# Tuning a minibinder against a Clostridium argentinense helix-turn-helix protein

The target, a helix-turn-helix family protein or one domain of it: MSQDFTYGEYIKRERKKRNWSLKLLAAKLDVSLTYLADVENNRRYAFPEEKLLLLAEIFGITSNIKEYNLYLDLAAETRNTVPLDVEKFMLKNRELILFIRKLANKQFISEEYVSEILKNIKF

The starting binder, 65 residues long: SPASAAIAAALARTAERAIRVFLRIVTRRARGGGDDDDDEEEEDERDVREFKRLIKEYNRLYKAQ

Predicted starting complex, target first:
């Protein structure tokens, strides 16, 4: 855990900086007041993809790469999973998923396969 | 046997560590460090070396079980 606060604390802070009530932000996001309150107070996971991305747009952070990466990392931490952008990258590079699965299942991994996988991680 | 159980546990721990280092490499590369960021390149090289080391240990343990 490299972060000092949770996703819920992050979105609460960003809402309060803008002087927005829970009711106002819930309306902007098109979610119930209760659902937003639960997310802010760490009683529920971060929003699923559609609302997660909409909230980033509402906060105007998508053009700030460092802030956006932090936002996605915090959301992913609520589910103990990879950030959404990394997930989408891996779906486009399915061999990475297969490689991780081999390790997770304690299967044999050739050194040639490792070299090929590392070489093929693009960008 | 106790020896076999110790090898299996070590294999599992080494696999978990390898996965964590691999995911760190993937995340860094997916987000694209700037070409001008020497610290990010150094971190990538360090993680690649560590990952290769962990895979060698993993394979050693795999063959020993």
């Amino acid at each position: 855990m490299s972060q000092d606060f949770t996703y819920g604390e992050y979105i609460k802070r960003e809402r309060k900086k803008r002087n927005w009530s829970l009711k106002l932000l819930a309306a902007k996001l098109d979610v119930s007041l209760t659902y937003l309150a639960d997310v802010e107070n760490n009683r529920r996971y971060a929003f699923p993809e559609e609302k997660l991305l909409l909230l980033a747009e509402i906060f105007g952070i998508t053009s700030n790469i460092k802030e956006y990466n932090l936002y996605l990392d915090l959301a992913a931490e609520t589910r103990n999973t990879v950030p959404l952008d990394v997930e989408k990258f891996m779906l486009k590079n399915r061999e990475l998923i297969l490689f991780i699965r081999k390790l997770a299942n304690k299967q044999f991994i050739s050194e040639e396969y490792v070299s090929e996988i590392l070489k093929n991680i693009k960008f | 046997s106790p020896a076999s159980a110790a090898i299996a546990a070590a294999l599992a721990r080494t696999a978990e560590r390898a996965i964590r280092v691999f995911l760190r490499i993937v995340t860094r590369r997916a987000r694209g460090g700037g070409d001008d960021d020497d610290d990010e390149e150094e971190e990538d090289e360090r993680d690649v070396r560590e990952f290769k080391r962990l895979i060698k240990e993993y394979n050693r343990l795999y063959k020993a079980q």

The site combines a hydrophobic surface (target F89, M90, L96, F99, I100 and L103), the acidic pair D73 and D85, and a stretch running from the K106–I109 loop to the C-terminus. The binder lays two helices across it. All structures and binding effects here are computed, and only experiments could confirm them.

Each round mutates the working design, the best so far, and is compared with it.

## 1. What does A15D do?

Result: A15D scores far below the starting design.

Binder A15, on helix 1, only grazes target L103. With aspartate there, the complex cannot be modelled with confidence. A likely reason is that a carboxylate gives up water beside a leucine that offers no polar partner.

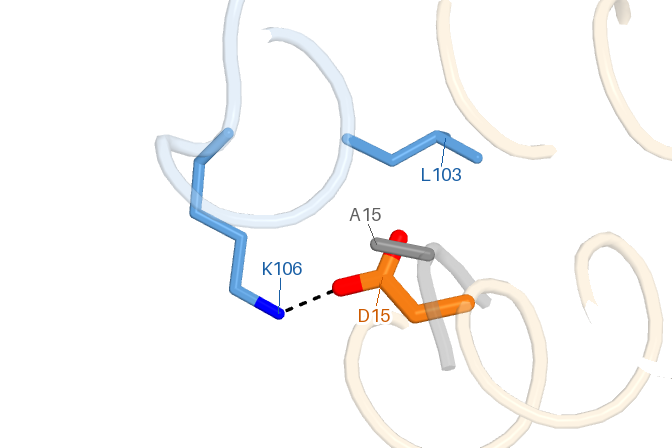
A15D near target L103 and K106, with the old side chain gray, the new one orange and target residues blue. Each close-up shows one of several predicted models, with close polar atoms joined by dashes; the description keeps to bonds found in a majority of the models.

## 2. How does A5R/E43Q/F51L/Y58V fare?

Result: The combination scores far below the starting design.

Binder positions 5 and 43 make no lasting target contact, before or after. On helix 2, Y58 lies against target L103, K106, Q107 and I109 and hydrogen-bonds to the Q107 backbone; the short valine loses all of this. Leucine at 51 keeps target L118 but gives up F99 and V114. Losing the tyrosine is a plausible cause, though it is not tested alone.

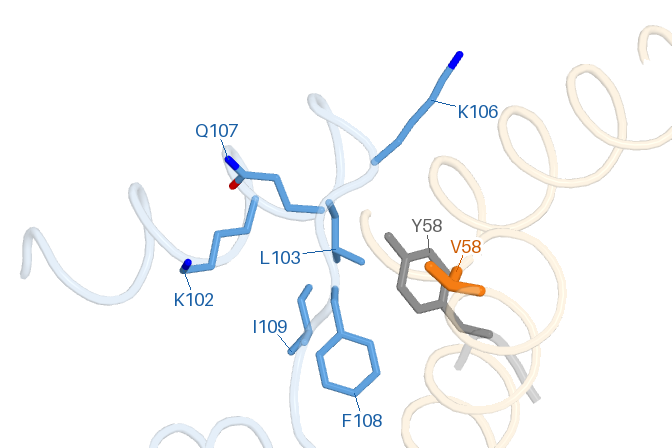
Y58V beside target K102, L103 and the K106–I109 loop.

## 3. What happens with E41R?

Result: E41R scores above the starting design, and this variant becomes the working design.

Neither side chain at this helix 2 position touches the target consistently, so contacts do not explain the gain. The surrounding binder sequence is very acidic, and arginine may ease repulsion within it.

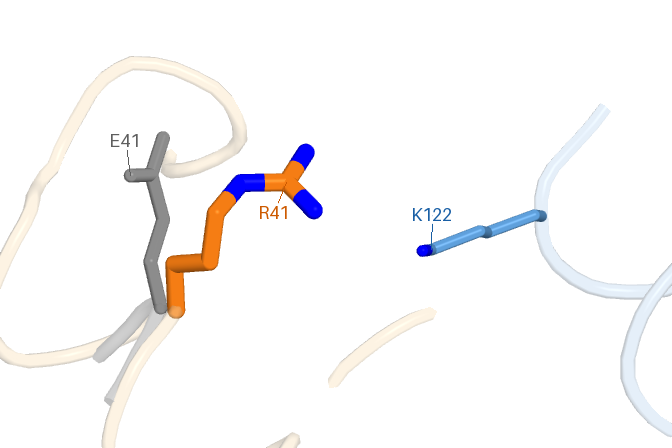
E41R with target K122.

## 4. Where does A12K land?

Result: A12K lands far below the working design.

Binder A12, on helix 1, brushes target K106, and the lysine variant has no reliable predicted placement. A long, positive side chain could crowd K106 or repel it. As at position 15, a faint contact does not mean a position is free to change.

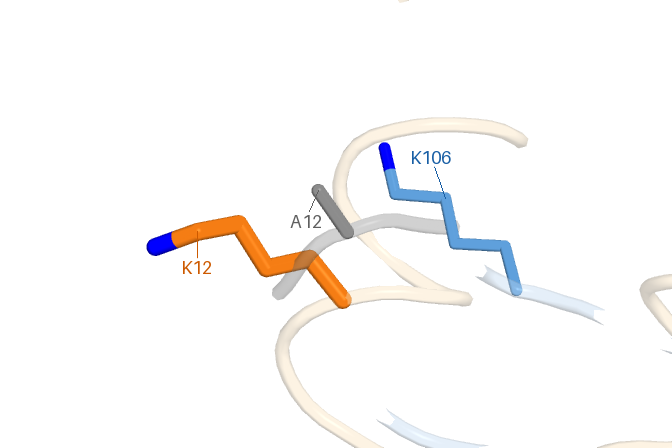
A12K next to target K106.

## 5. What comes of A30V/G32S/F51L/K52R?

Result: This set scores above the working design, and all four mutations carry forward.

Binder R52 hydrogen-bonds to target S115, where lysine only skimmed V114 and L118. S32, in the connecting loop, meets target F123, which glycine did not. V30 keeps alanine's contact with target F89, and binder Y58 gains a hydrogen bond to the target's K102 backbone.

L51 retains only light contact with target V114 and L118. No mutation can take sole credit, but F51L is tolerable in this company, which strengthens the suspicion of Y58V in round 2.

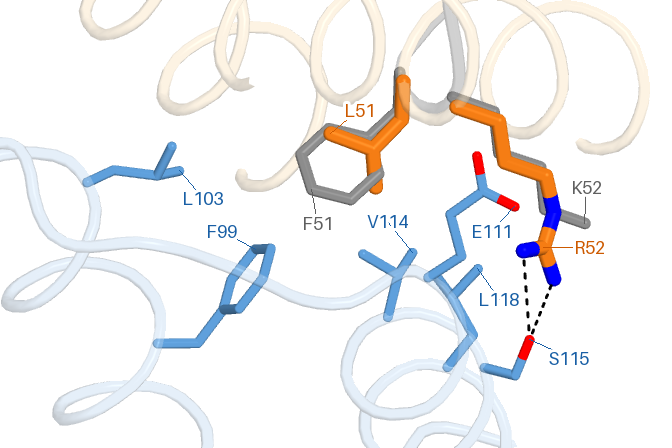
F51L/K52R with target F99, L103, E111, V114, S115 and L118.

## 6. What is the effect of V26M?

Result: V26M scores below the working design.

Binder V26, on helix 1, nestles against target F89 and L96. Methionine keeps both and reaches M90 and I121 too. However, binder L23 loses target V82 and M90, and Y58 loses its bond to the K102 backbone. The longer side chain seems to make its new contacts at the expense of the fit elsewhere.

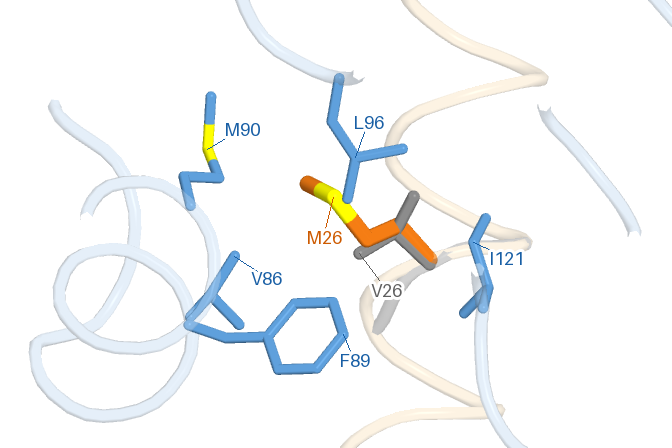
V26M among target V86, F89, M90, L96 and I121.

## 7. How does R28I/D44F/K63L compare?

Result: The trio scores above the working design and takes its place.

On helix 1, I28 reaches target F123, where arginine had no stable contact. On helix 2, aspartate 44 already touches F123, and phenylalanine adds K122. Together they give the target's terminal aromatic ring nonpolar neighbors from both helices, a plausible source of the gain.

L63 drops lysine's faint contact with target F108. Binder V30 picks up target D85, while R29 and Y58 lose hydrogen bonds to the backbones of target L118 and K102, respectively.

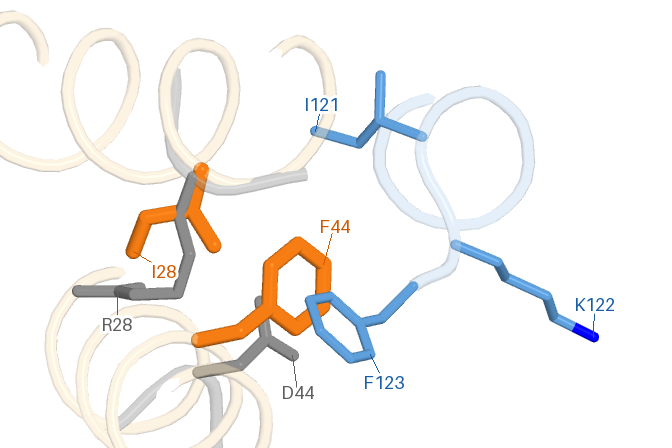
D44F and R28I around target I121, K122 and F123.

## 8. What does R41E/R52K/N59D do?

Result: These mutations score far below the working design.

No dependable complex emerges. In the working design, binder R41 now touches target F123, R52 bonds to S115, and N59 rests on F108 while hydrogen-bonding to the I109 backbone. Aspartate lacks asparagine's side-chain hydrogen-bond donor and adds negative charge near target E111. That could matter, but R41E also reverses the favorable change from round 3, so the blame cannot be assigned.

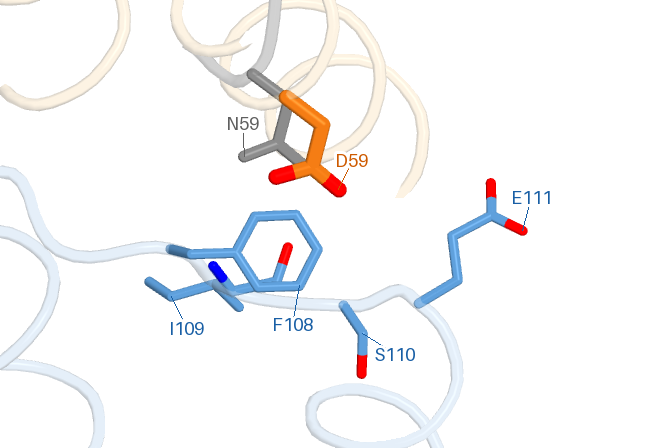
N59D beside target F108, I109, S110 and E111.

## 9. What happens with I19S/I25L/R31N?

Result: The variant scores far below the working design.

All three sit on helix 1. Binder I19 fits against target I100, L103 and A104, whereas small, polar serine just skims the first two. N31 keeps contact with target N69 and hydrogen-bonds to it, but loses arginine's salt bridges to D73 and D85. L25 leans more firmly on target I121 than isoleucine did, which apparently cannot offset the other losses.

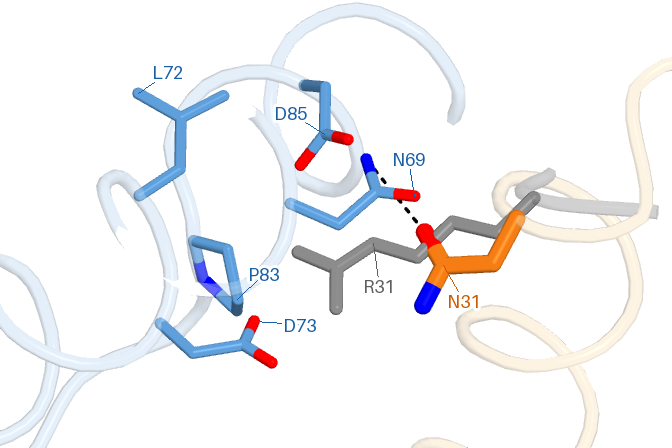
R31N with target N69, L72, D73, P83 and D85.

## 10. How does R31E fare?

Result: R31E comes in below the working design.

Glutamate still touches target N69 and D85, with a backbone hydrogen bond to N69. But the salt bridges are gone, and a negative charge now sits close to target D73 and D85. Binder V26 also loses target L96, while V30 gains V86. Exchanging attraction for repulsion probably contributes to the drop.

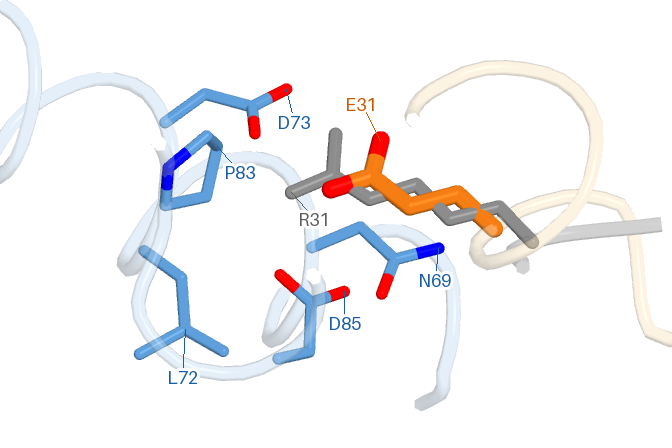
R31E with target N69, L72, D73, P83 and D85.

## 11. Where does F22L/R31Y/S32M/E40F land?

Result: This combination scores far below the working design.

Binder F22 spans target L96, F99, I100 and I117; the smaller leucine reaches only F99 and I100. Its neighbors I19 and L23 shed contacts too. Y31 hydrogen-bonds to target D73 but cannot form salt bridges. M32 keeps serine's contact with target F123, while F40 loses the one glutamate had. Thinner hydrophobic packing and the missing charge are both plausible causes.

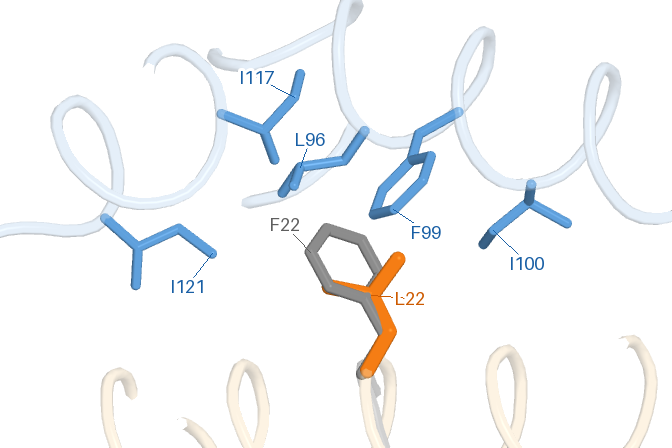
F22L against target L96, F99, I100, I117 and I121.

## 12. What comes of V26R?

Result: V26R scores far below the working design.

The prediction settles on no trustworthy arrangement. Arginine would bring both length and charge to valine's nonpolar spot against target F89 and L96. Taken with V26M, this suggests that extra length is unwelcome here, and buried charge more so.

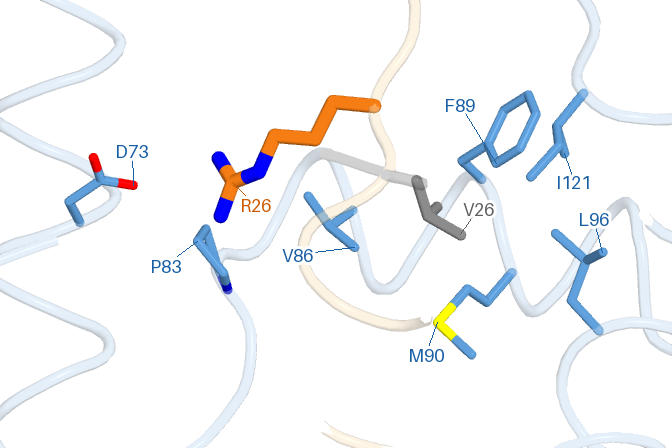
V26R laid onto the earlier design's pose, with target D73, P83, V86, F89, M90, L96 and I121.

## 13. What is the effect of R29K/R41Y/R52E?

Result: The variant scores about level with the working design, which stays in place.

Binder K29 does what arginine did, touching target I121 and hydrogen-bonding to the K122 backbone. Y41 preserves the contact with target F123. E52 loses the bond to target S115 and only grazes L118. Unless the effects cancel, that bond is dispensable, and none of these positions strictly needs arginine.

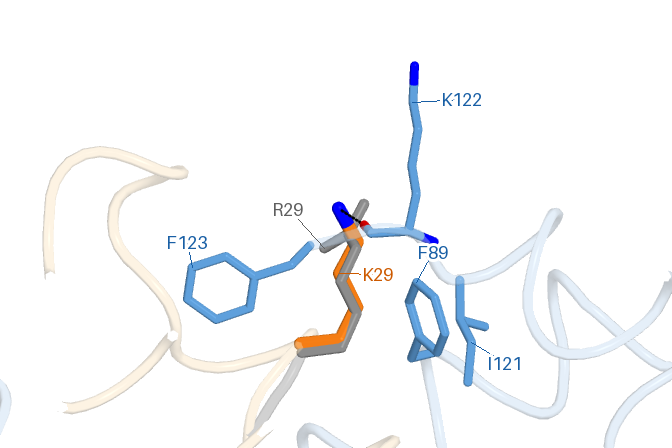
R29K near target F89, I121, K122 and F123.

## 14. How does R31M compare?

Result: R31M falls far below the working design.

Methionine is long but uncharged. It keeps target N69 and loses the salt bridges to D73 and D85, while binder L23 and V26 let go of target V82 and L96, respectively. Reach alone appears insufficient. Glutamate costs less despite its unfavorable charge, so electrostatics is not the whole story; its hydrogen bond to N69 may soften the loss.

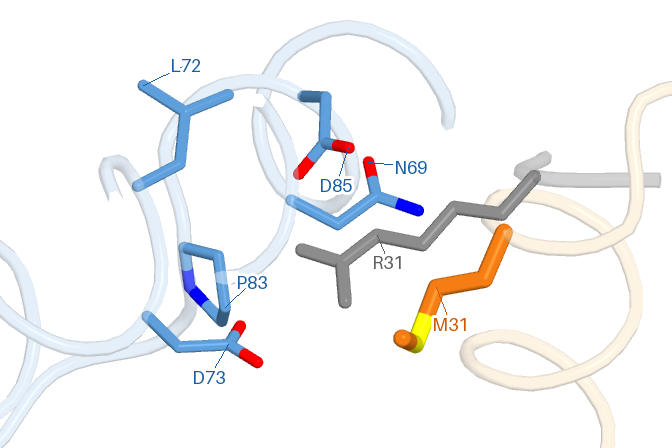
R31M with target N69, L72, D73, P83 and D85.

## 15. What does L23R/S32G/N59R do?

Result: The set scores below the working design.

Binder L23 contacts target V82, M90 and I100, and arginine keeps only V82. G32 gives up target F123. R59 trades the F108 contact and the I109 backbone bond for contacts along target I109–E111, including a salt bridge to E111. That new charge pair apparently does not repay the losses.

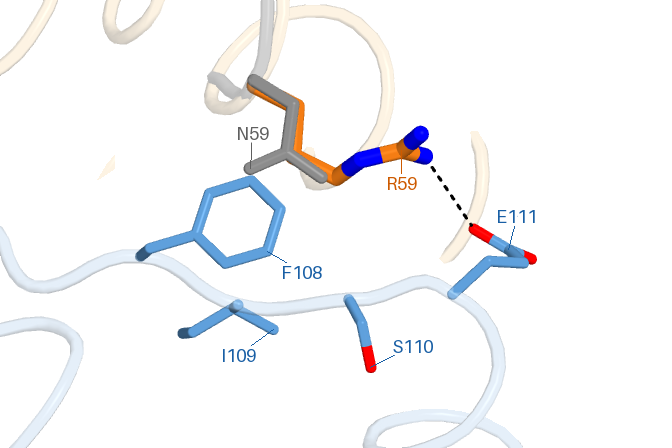
N59R beside target F108, I109, S110 and E111.

## 16. What happens with A15F/A18S/I25A/R31H?

Result: These mutations score far below the working design.

The modelled binder has no convincing position, so only the old contacts can guide us. Phenylalanine may crowd the space A15 occupies against target L103 and K106, and serine at 18 puts a hydroxyl beside L103. I25A shortens a side chain that lightly touches target I121. Histidine at 31, shorter and mostly neutral, is unlikely to sustain the salt bridges to target D73 and D85.

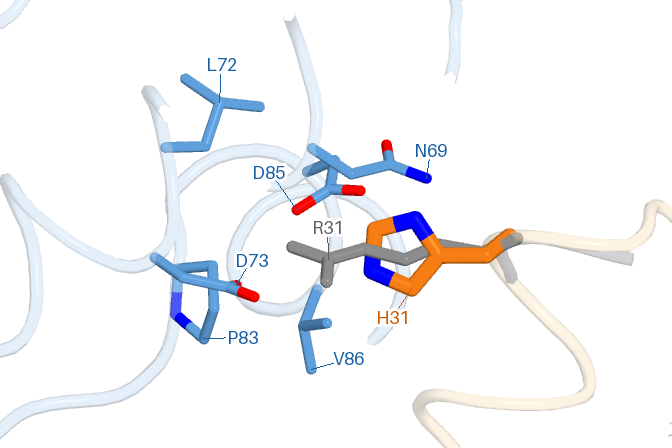
R31H laid onto the earlier design's pose, with target N69, L72, D73, P83, D85 and V86.

## The final design

The best design comes from round 7 and carries R28I/A30V/G32S/E41R/D44F/F51L/K52R/K63L. It scores far above the start, with a confidently predicted interface.

Its sequence: SPASAAIAAALARTAERAIRVFLRIVTIRVRSGGDDDDDEREEFERDVRELRRLIKEYNRLYLAQ

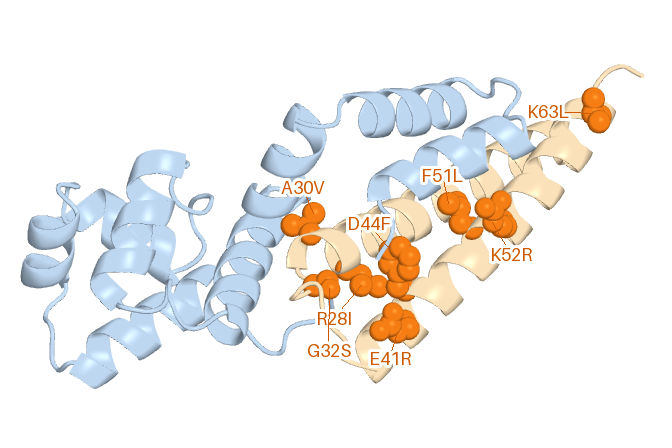
The final complex, with the target pale blue, the binder pale orange and side chains that differ from the start as orange spheres.

## What this target wants

On binder helix 1, the predictions favor a hydrophobic face of I19, F22, L23 and V26 against the target surface from F89 to A104. Valine suits 26 better than methionine or arginine, and alanine is preferred to the charged residues tried at 12 and 15. At 31 they favor arginine, paired with target D73 and D85; every variant replacing it scores lower.

On helix 2, they favor keeping Y58 and N59, which hydrogen-bond to the backbone of the target's Q107–I109 stretch, and placing F44 with helix 1's I28 around target F123. This evidence comes from combined mutations and is less certain. Binder positions 29, 41, 51 and 52 allow some variation, though arginine beats glutamate at 41.

The changes to avoid, by these predictions, are charge or excess bulk in the close-fitting hydrophobic face, shrinking F22 or Y58, and leaving the target's acidic pair without a positive partner.